Interviewer: The target is a CHRD domain-containing protein from Alphaproteobacteria: MSLPKLTTMAAAIAMLAAPAFAEQMMFTADLTPGAEVPPTDSSGSGSADVTVDTDAMTVSWTTTVEGLTGDPVAAHMHGPAEEGENAPPVIDMSDNLMEGSADITEEQIGQLQDGLLYVNVHTAQYPDGEVRGQLKAAE

The starting binder is a nanobody: QVQLQESGGGLVQPGGSLRLSCAASGSTSGIQFLGWYRQPPGKQREWVATILSSGALEYADSVKGRFAISRDNAKNTVYLQMNDLKPEDTAVYYCNAIKGRSESWGQGTQVTVSS

Where do they meet?

Designer: Mostly along target residues Ala87 to Asp92, a loop running into a strand, covered by the binder's Phe33, Trp47, Thr50, Leu52 and Glu58. CDR3 reaches a second patch around target Met57 and Asp103. Numbering is sequential along each chain, not an antibody scheme. Every structure and outcome here is computed, and none is measured.

Interviewer: Round one changes binder Gln32 to Leu, at a CDR1 position with no steady contact. Stronger or weaker?

Designer: Predicted weaker, with no reliable pose. The contacts don't explain why. The starting design remains the parent, the best so far.

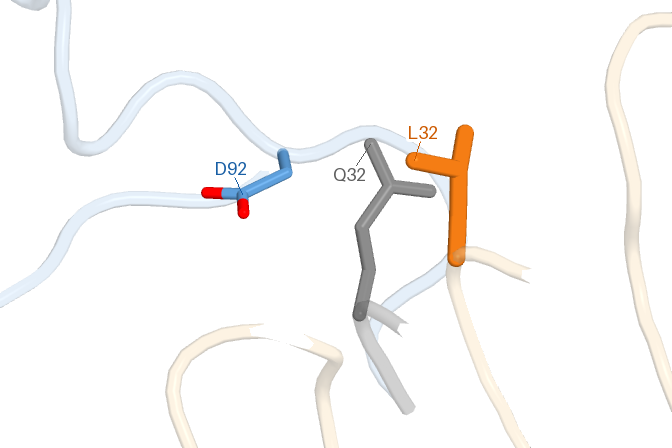
Gln32 to Leu near target Asp92, with the old side chain gray, the new one orange and target residues blue. In every panel, a dashed line is a polar contact in that particular model; the discussion ignores those that don't recur across predictions.

Interviewer: Binder Arg101 touches target Met57, forms a salt bridge with Asp103 and hydrogen-bonds to the target's Ala56 backbone. Does Arg101 to Lys damage the interface?

Designer: No, predicted binding holds. Lysine loses the backbone bond but keeps the packing and salt bridge, which seem sufficient. The parent stays.

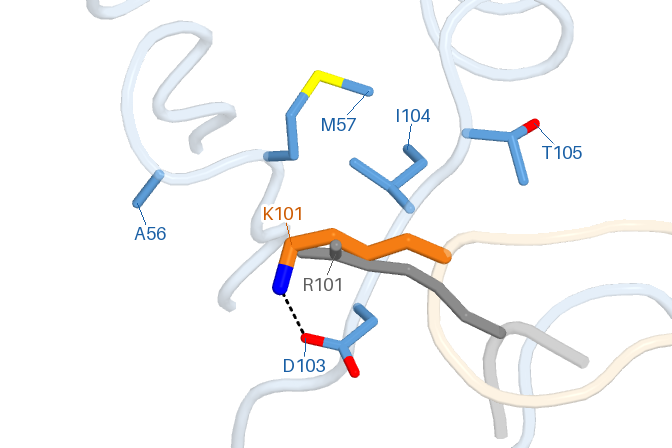
Arg101 to Lys beside target Ala56, Met57 and Asp103.

Interviewer: Next come binder Phe33 to Tyr, Ser54 to Thr, Ile98 to Val and Arg101 to Tyr. Besides Arg101, only Phe33 has steady contacts, along target Pro89 to Asp92. Is the set tolerated?

Designer: No, predicted affinity falls, and the placement becomes uncertain. This round alone cannot single out a cause.

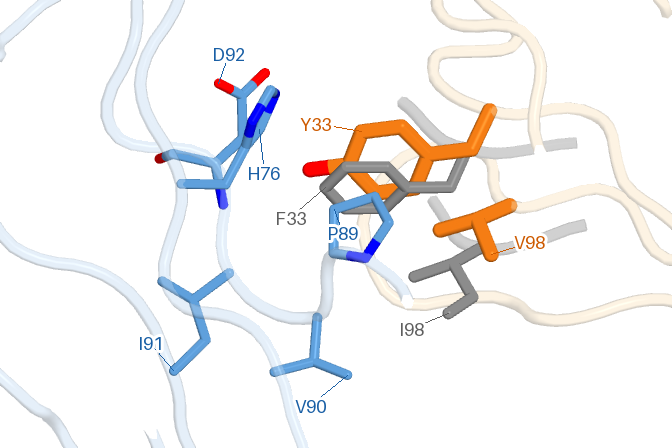
Phe33 to Tyr and Ile98 to Val, with target Pro89 to Asp92.

Interviewer: Binder Ser54, in CDR2, has no regular partner. Does Ser54 to Leu make it stick better?

Designer: No, modelled binding stays roughly where it was. Leucine reaches target Val73, apparently too small a gain to matter, and isn't kept.

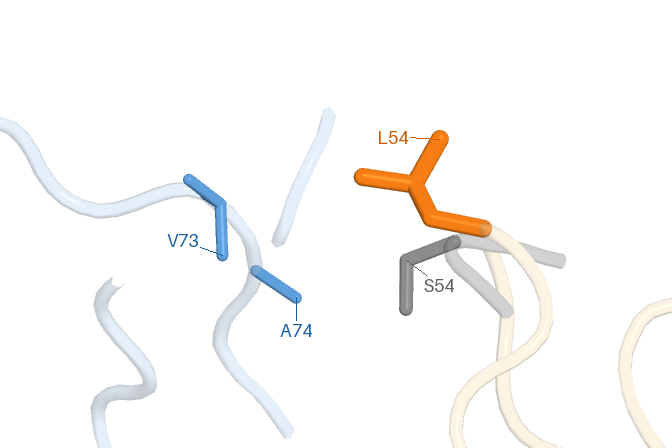
Ser54 to Leu near target Val73 and Ala74.

Interviewer: Binder Thr50 rests against target Pro89. Is binding better after Thr50 to Arg, or not?

Designer: It's predicted to be far worse, with no dependable pose. A long, charged side chain probably cannot fit where threonine meets the proline ring.

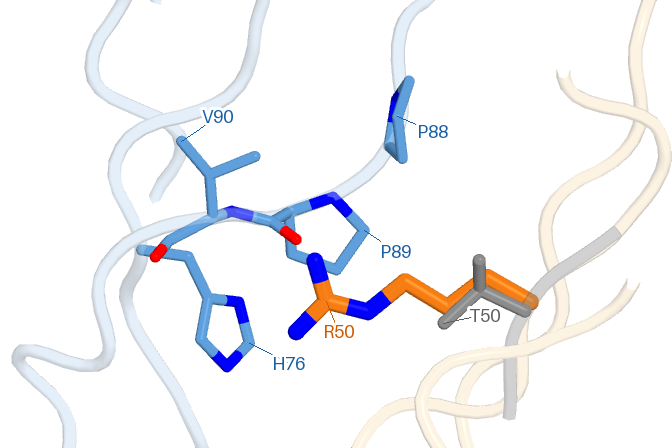
Thr50 to Arg, laid onto the parent's pose, near target His76, Pro88 and Pro89.

Interviewer: Now binder Phe33 to Tyr alone, changing the ring that covers target Pro89 to Asp92. Stronger or weaker?

Designer: Weaker in the prediction, and no clear pose emerges. The added hydroxyl may crowd this largely nonpolar patch or be buried without a partner. It could also account for the earlier four-edit loss.

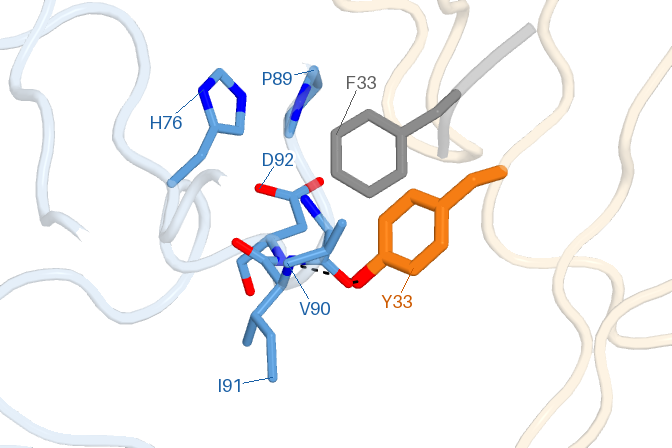
Phe33 to Tyr against target Pro89, Val90, Ile91 and Asp92.

Interviewer: Does binder Arg101 to His, at the contact with target Ala56, Met57 and Asp103, damage the interface?

Designer: Yes, binding is expected to suffer, and the pose is unresolved. Histidine is shorter and mostly neutral, so it probably cannot engage this patch as arginine and lysine do.

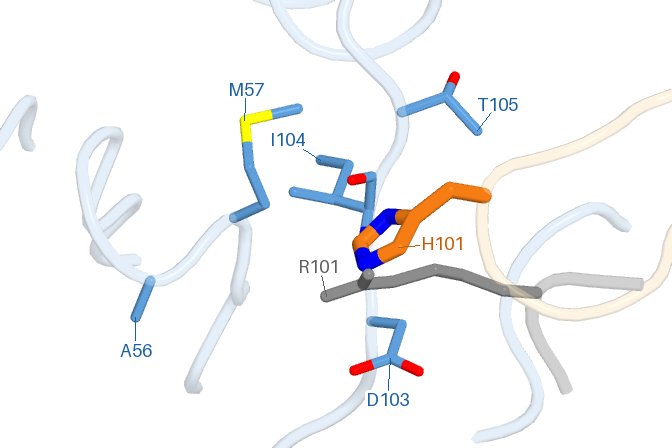
Arg101 to His beside target Ala56, Met57 and Asp103.

Interviewer: The binder's own Ala56, in CDR2, makes no lasting contact. Is Ala56 to Phe tolerated?

Designer: Yes, and predicted affinity improves greatly. The ring lies against target Ala74, His76 and His122, while binder Leu52 loses its contact with His76. Phenylalanine likely covers surface that alanine cannot reach. This becomes the parent.

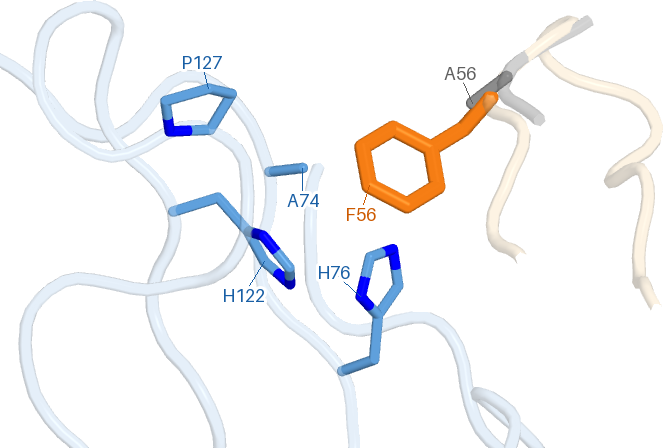
Ala56 to Phe, with the old binder laid onto the new pose, near target Ala74, His76 and His122.

Interviewer: This round combines binder Thr50 to Gln, Glu58 to His, Arg101 to Trp and Glu103 to Lys. The first two positions touch target Pro89, the third Met57 and Asp103, and the fourth sits near the like-charged Glu107. Does it stick better?

Designer: No, computed binding is far worse, with no trustworthy pose. Disturbing both patches probably outweighs any relief of repulsion, though the edits can't be separated.

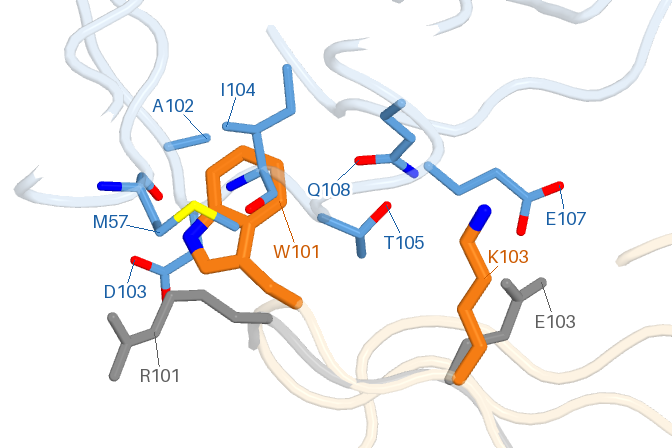
Arg101 to Trp and Glu103 to Lys, laid onto the parent's pose, near target Met57, Asp103 and Glu107.

Interviewer: Binder Ile98, in CDR3, just grazes target Gln108. Is binding better after Ile98 to Arg?

Designer: Better, the prediction says, and the edit is carried forward. Arginine brushes target Val90, Thr105 and Gln108, while binder Arg101 gains contact with target Ile104 and Thr105. The benefit may come indirectly, through how the loop settles.

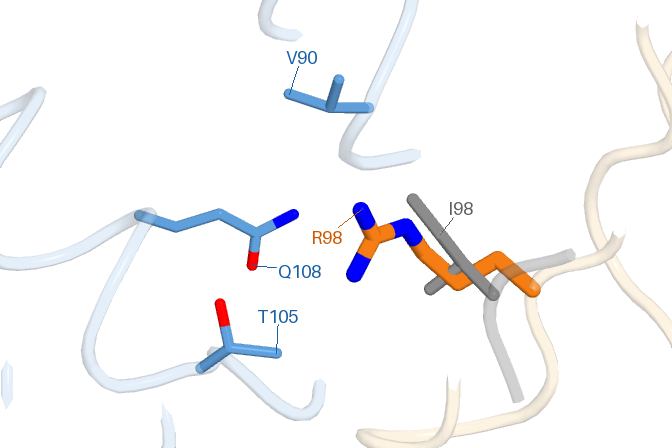
Ile98 to Arg near target Val90, Thr105 and Gln108.

Interviewer: Next are binder Thr28 to Ile, Phe56 to Trp, Leu57 to Ile and Arg98 to Gln. Phe56 and Arg98 have the contacts you described, and the others nothing steady. Stronger or weaker?

Designer: Predicted stronger, so all four enter the parent. Trp56 adds target Val73 to Ala74, His76 and His122. Gln98 skims target Thr105, neither isoleucine engages, and binder Arg101 loses its packing and salt bridge with target Asp103. The larger ring is a plausible contributor, but nothing isolates it.

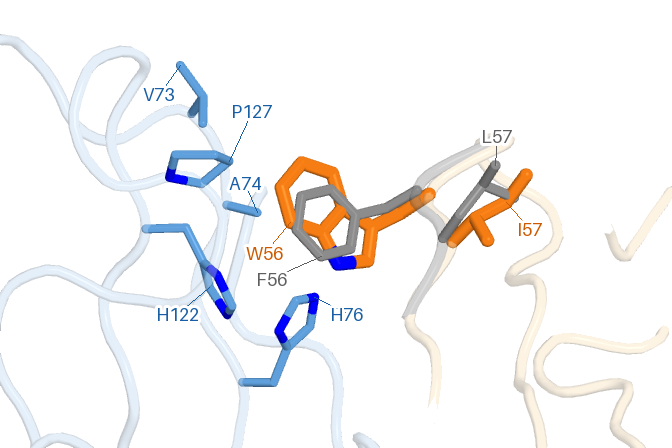
Phe56 to Trp and Leu57 to Ile, with target Val73, Ala74, His76 and His122.

Interviewer: Now binder Trp56 to Glu, Lys99 to Trp, Gly100 to Ser and Arg101 to Asn. Trp56 covers the histidine patch, Lys99 has no steady partner, Gly100 grazes target Asp103 and Thr105, and Arg101 lies on target Met57, Ile104 and Thr105. Is the interface damaged?

Designer: Yes, predicted binding suffers. Glu56 hydrogen-bonds to target His76 and Ser100 to target Asp103, but Asn101 hardly reaches the surface and Trp99 finds no partner. The new bonds probably don't repay the lost packing.

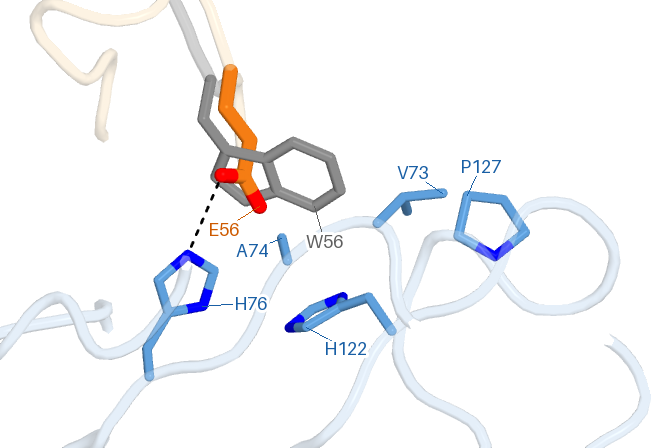
Trp56 to Glu near target Val73, His76 and His122.

Interviewer: Binder Gln98 only skims target Thr105. Is Gln98 to Thr tolerated?

Designer: Yes, with modelled affinity about unchanged. Threonine makes no steady contact. Binder Arg101 regains its salt bridge to target Asp103 and bonds to the Met57 backbone, which suggests that bridge isn't decisive. The parent keeps Gln98.

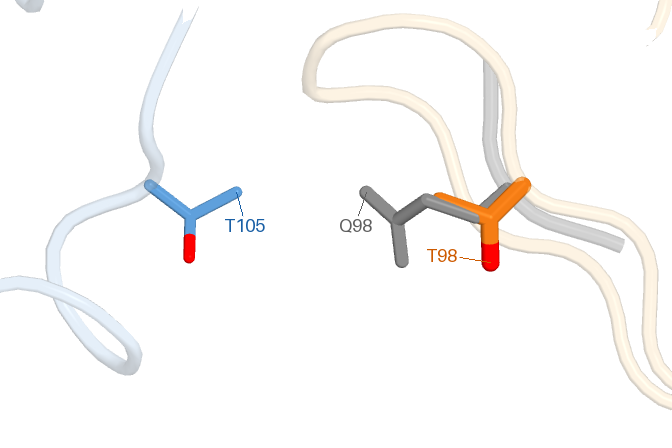
Gln98 to Thr near target Thr105.

Interviewer: Binder Glu58 touches target Pro89 and hydrogen-bonds to His122. Does Glu58 to Arg make it stick better?

Designer: No, predicted binding is far worse. Arginine still touches Pro89 and forms a salt bridge with target Asp128, but the His122 bond disappears, and binder Arg101 leaves target Ile104. The histidine likely favors an acceptor here, which arginine cannot supply.

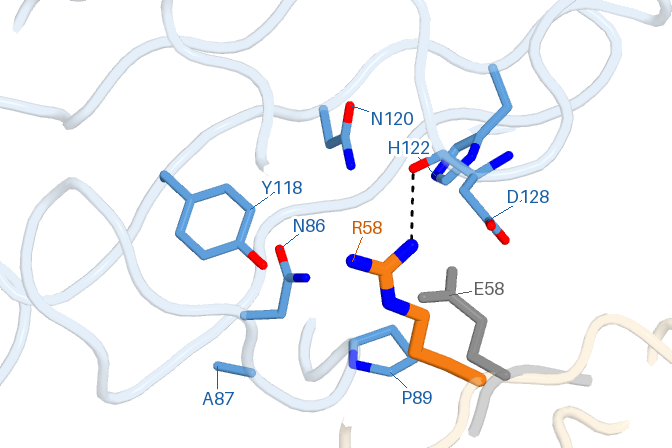
Glu58 to Arg among target Pro89, His122 and Asp128.

Interviewer: Take binder Phe33 to Met, Gly100 to Leu, Arg101 to Pro and Glu103 to Leu. Phe33 covers target Pro89 to Ile91, Gly100 and Arg101 meet the patch around target Thr105, and Glu103 is near target Glu107. Better or not?

Designer: Not. It's predicted worse. Met33 keeps the ring's partners, Leu100 meets target Asp103, and Gln98 gains hydrogen bonds. However, Pro101 and Leu103 make only glancing contact, and binder Asp61 loses its bond to target Asn86. Losing arginine's reach may contribute, but the cause isn't isolated.

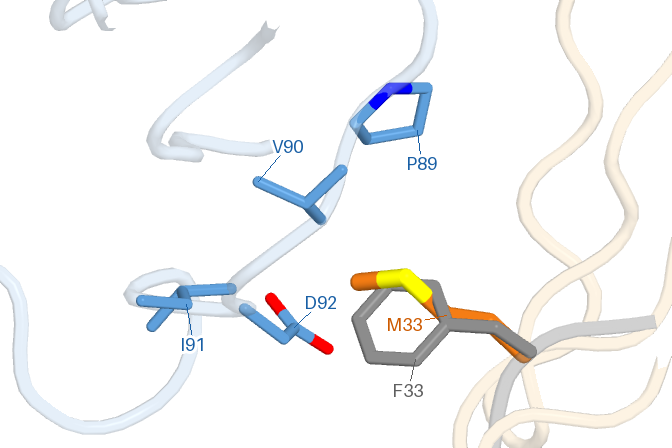
Phe33 to Met against target Pro89 to Asp92.

Interviewer: Does binder Glu58 to His, replacing the partner of target Pro89 and His122, damage the interface?

Designer: Yes, predicted binding suffers badly. Histidine touches target His78 and Pro89, and binder Leu52 and Arg101 gain contacts, yet the His122 bond is gone again. Both single replacements suggest that the carboxylate matters.

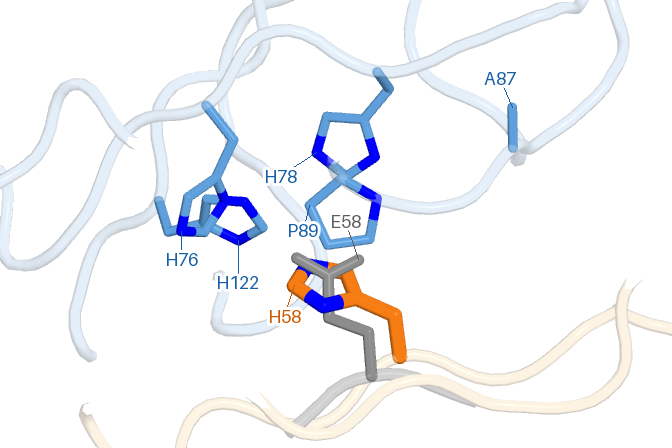
Glu58 to His among target His78, Pro89 and His122.

Interviewer: Binder Gln32 still has no steady contact. Is the Gln32 to His variant stronger or weaker?

Designer: Neither, it's predicted about on par with the parent. Histidine touches and hydrogen-bonds to target Asp92, perhaps merely replacing bonds to water. It isn't kept.

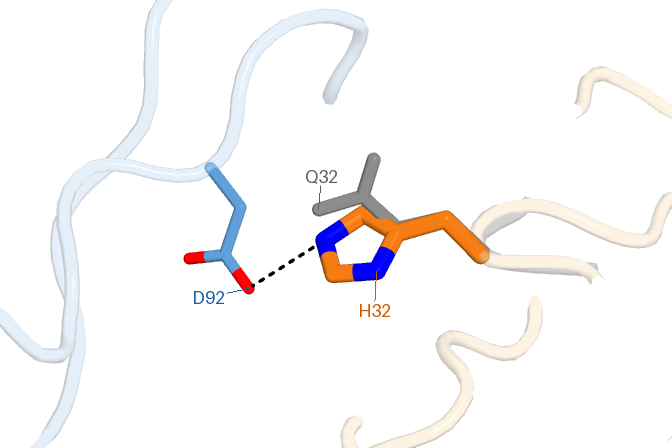
Gln32 to His beside target Asp92.

Interviewer: Which design comes out best overall?

Designer: The one from round eleven, predicted to bind far better than the start. Its net edits are Thr28 to Ile, Ala56 to Trp, Leu57 to Ile and Ile98 to Gln: QVQLQESGGGLVQPGGSLRLSCAASGSISGIQFLGWYRQPPGKQREWVATILSSGWIEYADSVKGRFAISRDNAKNTVYLQMNDLKPEDTAVYYCNAQKGRSESWGQGTQVTVSS

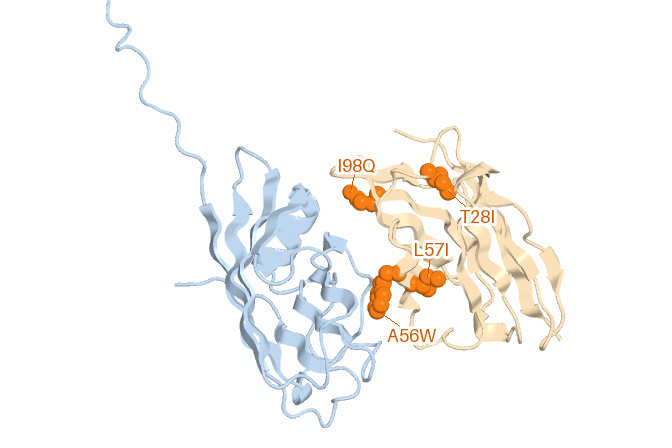
The final complex, with the target pale blue, the binder pale orange and side chains that differ from the start as orange spheres.

Interviewer: So what does this target want from a binder?

Designer: The predictions favor close packing over target Ala87 to Ile91, supplied by binder Phe33, a compact Thr50 and Trp47, which is never varied. They favor a large aromatic at binder position 56, against target Ala74, His76 and His122, and glutamate at 58 to bond with His122. At 101 they favor a long side chain, arginine or lysine, reaching target Met57, though its salt bridge appears dispensable. Binder positions 54 and 98 are more forgiving.

They disfavor leucine at 32, tyrosine at 33, arginine at 50, arginine or histidine at 58, and histidine at 101. Above all, they argue against giving up established packing or the His122 bond for new polar contacts elsewhere.